The target is a regulatory TetR family protein from Reinekea marinisedimentorum.

Target sequence: MYRNSTDKRVIHSAEALYNAVLELMDEKEFDKIGIKEVCEKAGIGRATFYRNFDYVDDILRFATNQHFEQLHEATCNMAPDIDTSAEIKIFFDFWVARGDLLNALYKAHRWQIFGEMFFAASQIKMQEKLERFGLNEVQYVYFHNSIQLSISTTLHTWLERNRKESSDDLVKLFELPFEMFAKMKS

Starting binder: MEHLYKYLSKEYDPEAVEAFKEFFDTLMKLINGEASLEELKEARQKLREEVKKDAKEKGNDKLLEDFRFIMHLVYFFMQFQLFQKLSQ

The predicted pose of the binder on its target:
């Protein structure tokens, strides 16, 4: 959890700083954006910035965390037996609609922030699953991360392609293996 | 698969275990070009209903969570199977 992520004053300041970062990224590379100019564009004092943040990267981390909190809120009442296709669609609809954040992470060369937050958001009751399925810790970690990486890589590829595909197009990619085998007569 | 069926038989009622077996059999047939998507969807729906019934009778939502996790593994498995096929 990022510092003071539920404080409305911190959220308001972080949104202003985030918007300033996006505007500055239209003009220059993320790595050339300084704290002073972000604060000036956002109308936020540098003292206020340093109270809650350490680096410009932290603005992107805070924004990413807030988006994952919104995803949790949108999915916390999902039926436990939801169809996998419907679950995947909710996920891609959410992130495609919020593609500006993802694109900022991609353009800033900070995609690992998304992966870190995705991993953190999904780590629940892993020990029980290890015991129930007869997996050791190493086996579970590799399989779990491979599944999550498949999803994360789909979004990363979508960004590489300048967001040309719709969320429904991305969902169909996860159904493609079933369809391809159905068309392959033996 | 022997480890999976041992777990399933331990945790789920016989009707749900049989539905799991029918689903996995149909999935293997799909990979071999011997089943349709409709047949797989029917087997999956039957499996979902048996798992829901079992979880409700036992008051145990973990059976639903485990089913959902198994379906995630199926999607990952199918991606790997397609990759293997295309790499030939």
């Amino acid at each position: 959890m990022y510092r003071n992520s539920t404080d409305k004053r911190v959220i308001h300041s972080a949104e202003a700083l985030y918007n300033a970062v996006l505007e500055l990224m239209d003009e220059k590379e993320f790595d050339k954006i300084g704290i002073k100019e972000v604060c000036e564009k956002a109308g936020i004092g540098r003292a206020t910035f340093y109270r809650n943040f350490d680096y410009v990267d932290d603005i992107l981390r805070f924004a990413t965390n807030q988006h994952f909190e919104q995803l949790h809120e949108a999915t916390c009442n999902m039926a436990p037996d939801i169809d996998t296709s419907a679950e995947i669609k909710i996920f891609f609809d959410f992130w495609v609609a919020r593609g500006d954040l993802l694109n900022a992470l991609y353009k800033a060369h900070r995609w690992q922030i998304f992966g870190e937050m995705f991993f953190a958001a999904s780590q629940i009751k892993m020990q029980e699953k290890l015991e129930r399925f007869g997996l050791n810790e190493v086996q579970y970690v590799y399989f779990h991360n491979s599944i999550q990486l498949s999803i994360s890589t789909t979004l990363h590829t979508w960004l590489e392609r300048n967001r040309k595909e719709s969320s429904d197009d991305l969902v169909k990619l996860f159904e493609l293996p079933f369809e391809m085998f159905a068309k392959m007569k033996s | 698969m022997e480890h999976l069926y041992k777990y399933l038989s331990k945790e789920y009622d016989p009707e749900a275990v049989e539905a799991f077996k029918e689903f996995f059999d149909t999935l293997m047939k799909l990979i071999n070009g011997e089943a349709s998507l409709e047949e797989l969807k029917e087997a999956r729906q039957k499996l979902r209903e048996e798992v829901k019934k079992d979880a409700k009778e036992k008051g145990n939502d973990k059976l639903l969570e485990d089913f959902r996790f198994i379906m995630h593994l199926v999607y990952f498995f199918m991606q790997f199977q397609l990759f293997q096929k295309l790499s030939q």

Every structure and outcome here was computed, and none has been confirmed by experiment.

In trial 1, with Y12->F + Y75->R + F76->Y, predicted binding went down. Binder Y75 had rested against target T84, I88, F174 and F178 while hydrogen bonding to E175, and binder F76 had touched target F143, S146 and I147. The variant could not be placed reliably, but burying arginine's charge among nonpolar groups was a plausible cost.

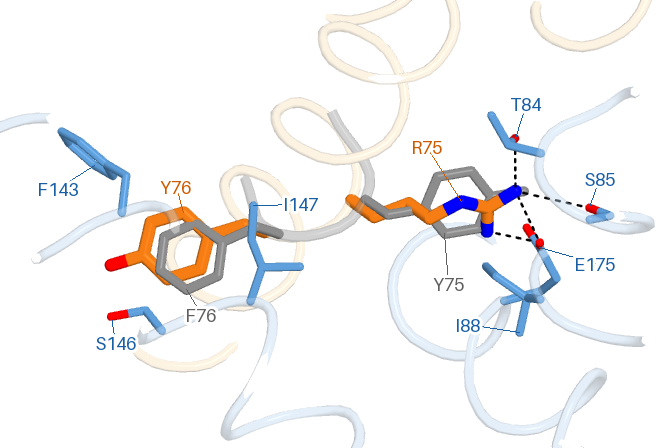
Y75->R + F76->Y near target I88, F143, I147 and E175, with old side chains gray, new ones orange and target residues blue. Each close-up shows one of several predicted models, with close polar atoms joined by dashes; the text counts only contacts that most of the models share.

The predicted outcome of trial 2, L27->M + R44->T + L73->F + L82->R, was a large loss. Threonine could not reproduce R44's salt bridge to target D83, and arginine replaced a leucine nestled against target P177, M180 and F181. Either could have hurt, though no dependable pose emerged.

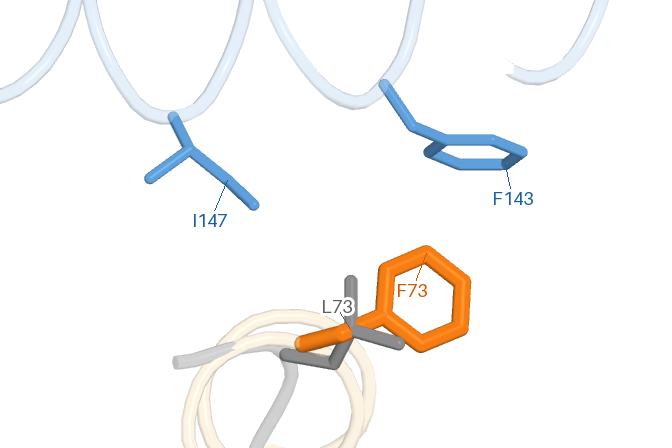
L73->F, overlaid on the earlier pose, beside target F143 and I147.

Trial 3, L64->F + Q81->Y + L82->F, made for a worse predicted binder. The original side chains had met target P80, F181 and the P177–F181 patch, respectively. Three new rings may have crowded those surfaces, but their placement was uncertain.

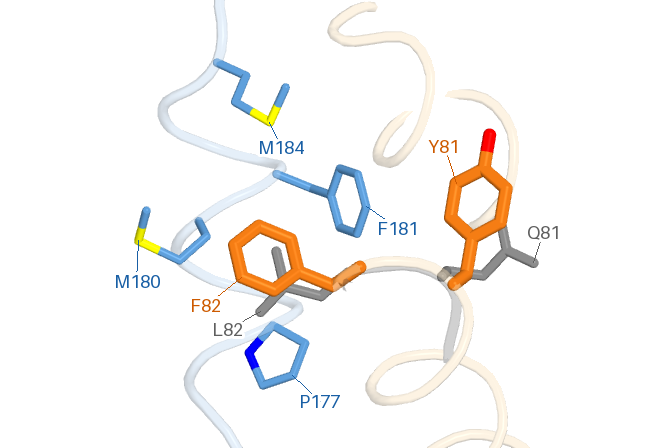
L82->F + Q81->Y with target P177, M180, F181 and M184.

With Y7->Q + M78->I + Q81->I + L82->Q in trial 4, modelled binding fell. Y7 had covered target R132 and F133, while the other three all touched target F181. The model found no convincing arrangement, and polar glutamines may have been poor replacements for the ring and the leucine.

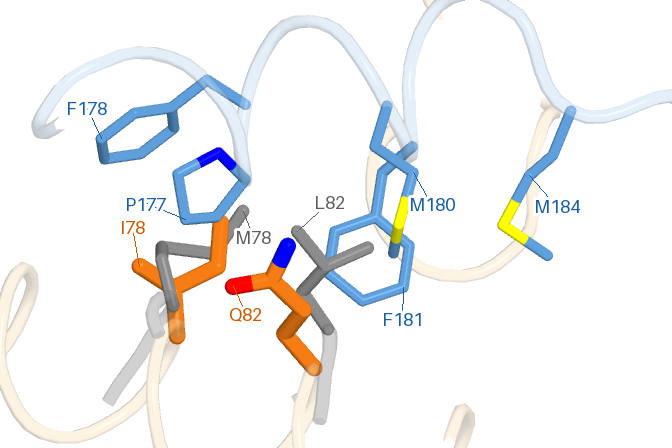
L82->Q + M78->I near target P177, F178, M180 and F181.

For Y7->D + L37->Y + D66->V + R68->F, trial 5, the computed result was a steep decline. The substitutions removed the charges behind two salt bridges, from D66 to target R132 and from R68 to target E87. They also altered contacts with target F133 and F178, and without a trustworthy pose the damage could not be apportioned.

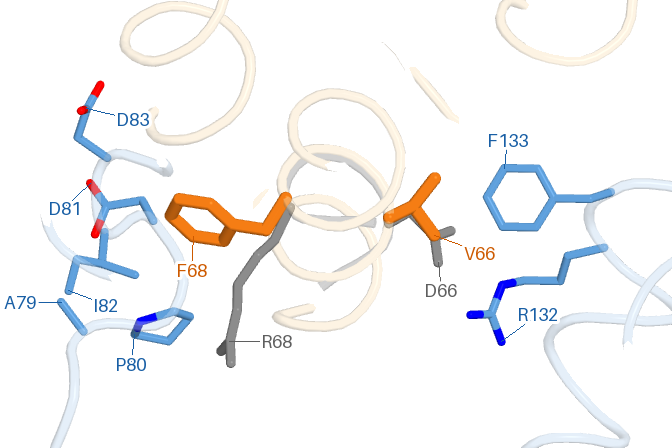
R68->F + D66->V, overlaid on the earlier pose, near target P80, D83, R132 and F133.

Trial 6, L27->I + R68->E + L82->I, yielded a weaker predicted binder, again without a settled position. The isoleucines kept their sites nonpolar, but the charge reversal put an acid where arginine had paired with target E87, making repulsion a reasonable suspect. The starting design remained the incumbent.

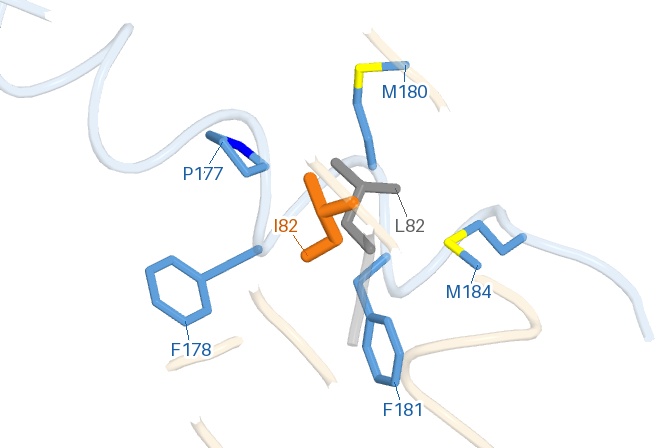
L82->I beside target P177, M180, F181 and M184.

In trial 7, with E11->N + K62->E + H72->I + F76->Q, predicted binding rose sharply. K62 had paired with target E128 but sat near the like charge of R132, whereas the binder's new glutamate formed a salt bridge with that arginine. Q76 traded a ring's packing for hydrogen bonds to the side chain and backbone of target S146, still touching I147. I72 gave up histidine's hydrogen bond to target E87 and only grazed T84 and I147, while position 11 made no lasting contact.

Elsewhere, binder R44 gained a salt bridge to target E175, and binder R68 a hydrogen bond to the backbone of target P80. Better polar pairing probably helped, though no substitution was isolated. All four entered the incumbent.

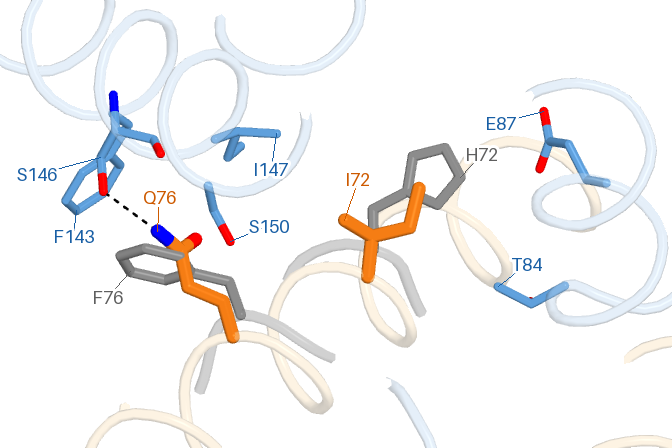
F76->Q + H72->I among target T84, E87, S146 and I147.

The modelled outcome of trial 8, Y7->V + Y75->S, was a heavy loss. Valine still touched target F133 but no longer R132. Serine found the backbone of target F174, yet surrendered tyrosine's packing against I88, F174 and F178 and its hydrogen bond to E175. Binder R44 also lost its salt bridge. Small side chains apparently left too much surface uncovered.

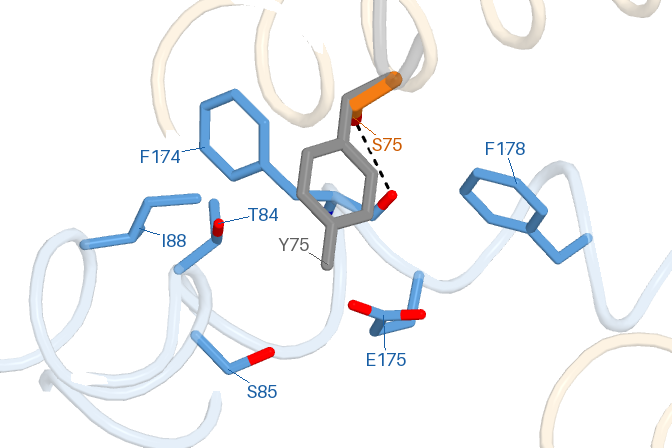
Y75->S with target I88, F174, E175 and F178.

Trial 9, Y7->F + G33->A + D61->N + L82->I, produced a much poorer predicted binder. F7 and N61 kept their predecessors' partners, A33 merely brushed the target, and I82 even added target M184. Binder D66 and F69 lost packing against target F133 and I147, respectively, but the contacts did not explain so large a drop.

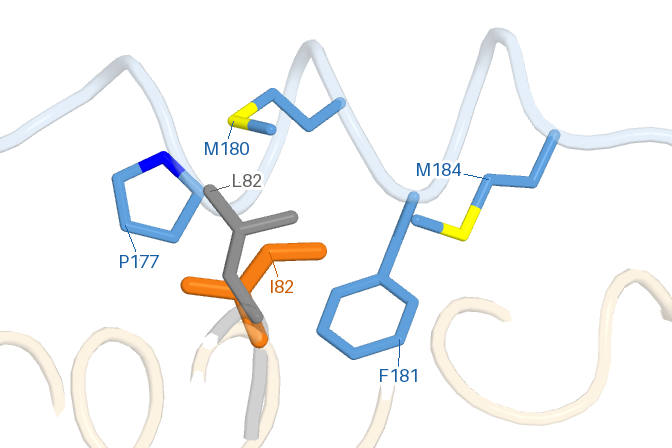
L82->I against target P177, M180, F181 and M184.

With Q79->W + F80->H in trial 10, predicted binding stayed about level. Glutamine had only skimmed the target, while tryptophan lay against target L173, L176 and P177 and hydrogen bonded to the L173 backbone. Position 80 had no stable contact either way. The histidine may have offset a gain, or the extra contacts may have added little. Neither substitution was kept.

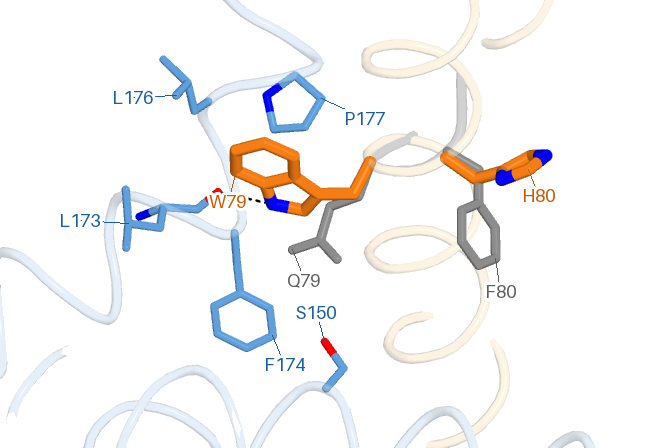
Q79->W + F80->H near target L173, L176 and P177.

For trial 11, G33->I + E65->W + Q81->V, the computed outcome was a major setback. Tryptophan removed the acid that had paired with target K129, valine shortened a side chain touching target F181, and isoleucine replaced a flexible loop glycine. No reliable complex was available to separate these effects.

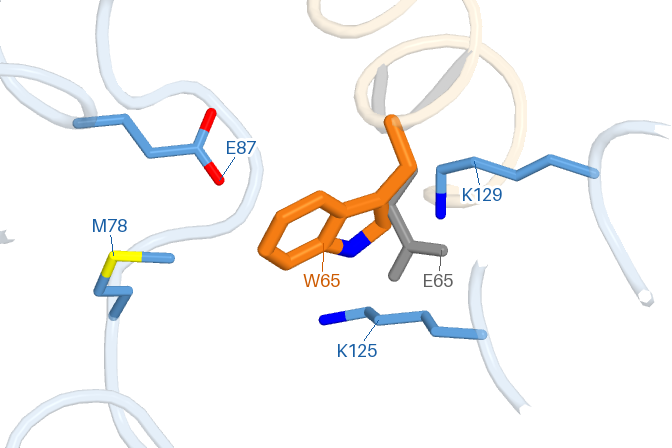
E65->W, overlaid on the earlier pose, near target E87, K125 and K129.

Trial 12, H3->W + L73->I, made for a better predicted binder. Histidine in the first helix had held no consistent contact, but tryptophan reached target F133 and L135 and hydrogen bonded to the F133 backbone. Its broad ring and NH group seemed well suited to that spot. Binder position 73 also switched from target I147 to F143, so the credit could not be divided. Both were carried forward.

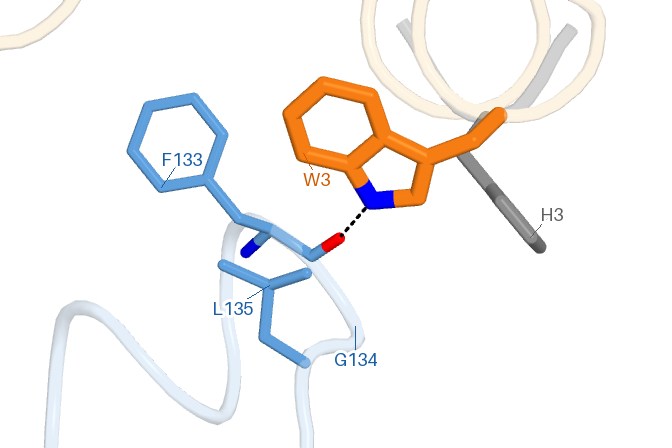
H3->W beside target F133, G134 and L135.

Under R68->E + F69->Y + L86->R in trial 13, modelled binding dropped steeply. R68 had engaged target P80, I82 and E87, while F69 had sat among target F133, F143 and I147. L86 had hardly touched the target. The pose became uncertain, but as in trial 6, an acid near target E87 was a likely liability, and burying a hydroxyl may have added to it.

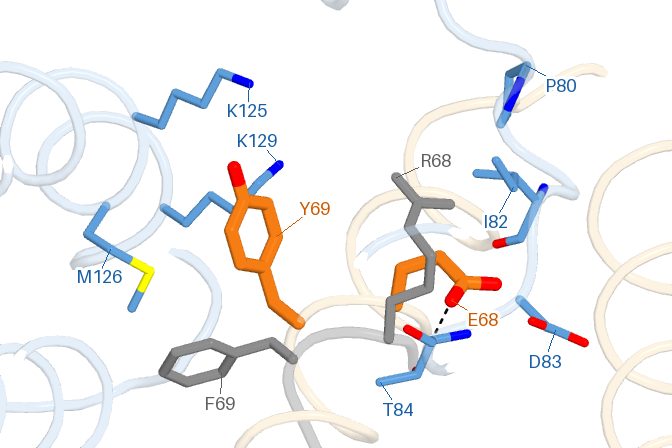
R68->E + F69->Y near target P80, I82, T84 and K129.

The predicted outcome of trial 14, L40->V + F67->Y + Q79->W, was an improvement. V40 retained leucine's contact with target F178, and Y67 newly brushed target D83 and T84. W79 repeated its packing against target L173, L176 and P177, along with its backbone hydrogen bond. Since the same tryptophan had brought no net gain in trial 10, any benefit seemed to depend on the accompanying changes. All three joined the incumbent.

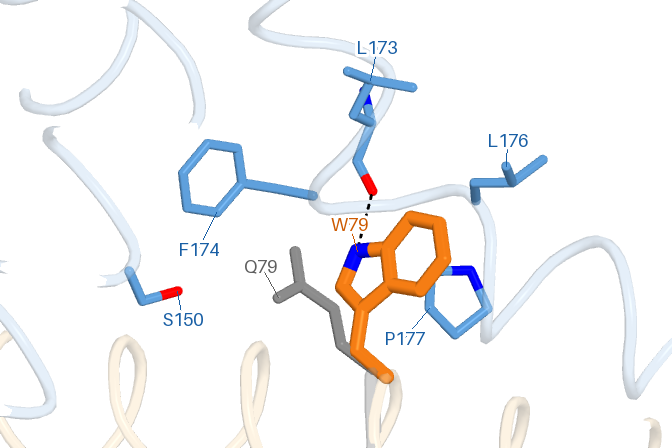
Q79->W with target L173, F174, L176 and P177.

Trial 15, I31->K + L37->A + R44->Y + W79->Y, gave a far worse predicted binder. Y79 preserved tryptophan's contacts, and K31 still touched target F181, though it brought a charge to that ring. A37 and the neighboring V40 both lost target F178. Y44 exchanged a salt bridge to target E175 for a hydrogen bond to D83, and binder Y75 lost its own bond to E175. The weakened grip around target F178 and E175 was the likeliest explanation.

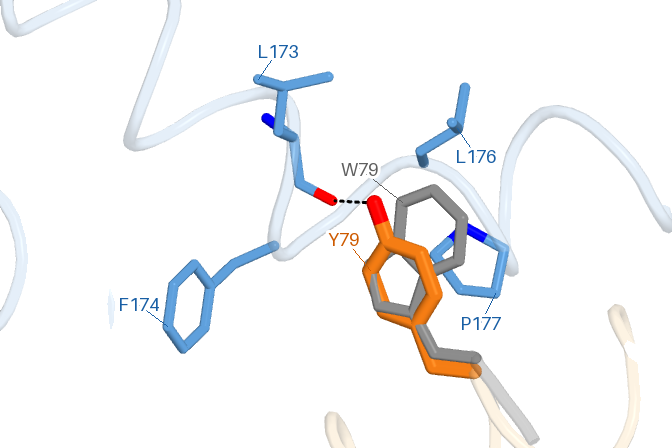
W79->Y beside target L173, L176 and P177.

The best design was the incumbent from trial 14, combining the substitutions of trials 7, 12 and 14. It had a confidently modelled interface and was predicted to bind far better than the start.

Final binder: MEWLYKYLSKNYDPEAVEAFKEFFDTLMKLINGEASLEEVKEARQKLREEVKKDAKEKGNDELLEDYRFIMIIVYQFMWFQLFQKLSQ

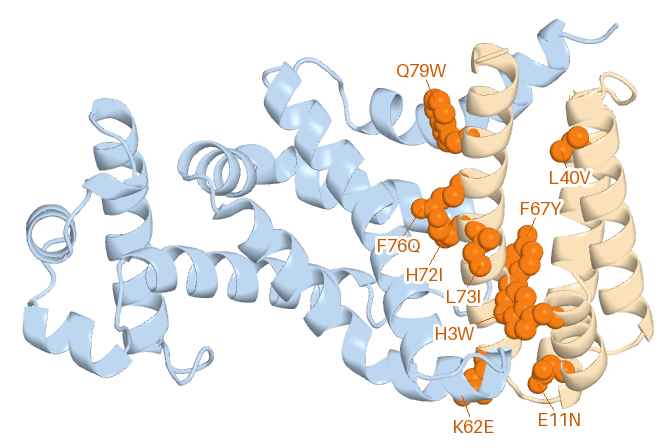
The whole final complex, with the target pale blue, the binder pale orange and side chains that differ from the start shown as orange spheres.

Although the substitutions were only tested in groups, the predictions favored broad nonpolar coverage of target P177, F178 and F181, supplied by binder L27, L30, I31, L37, V40, M78 and L82. They favored large rings at binder Y75, beside target I88, F174 and E175, and at W3, Y7 and F69, around target F133. Binder W79 fitted against target L173 and L176, with a less certain benefit.

Among polar residues, the predictions favored arginines at binder positions 44 and 68, facing target E175 and E87, and acids at 62, 65 and 66, facing target R132, K125 and K129. Glutamine at 76 suited the surface near target I147, although its hydrogen bonds to S146 did not persist in the final model. The changes to avoid, on these predictions, were shrinking Y75 or L37, removing or reversing paired charges, and replacing L82, where every variant tried fared worse.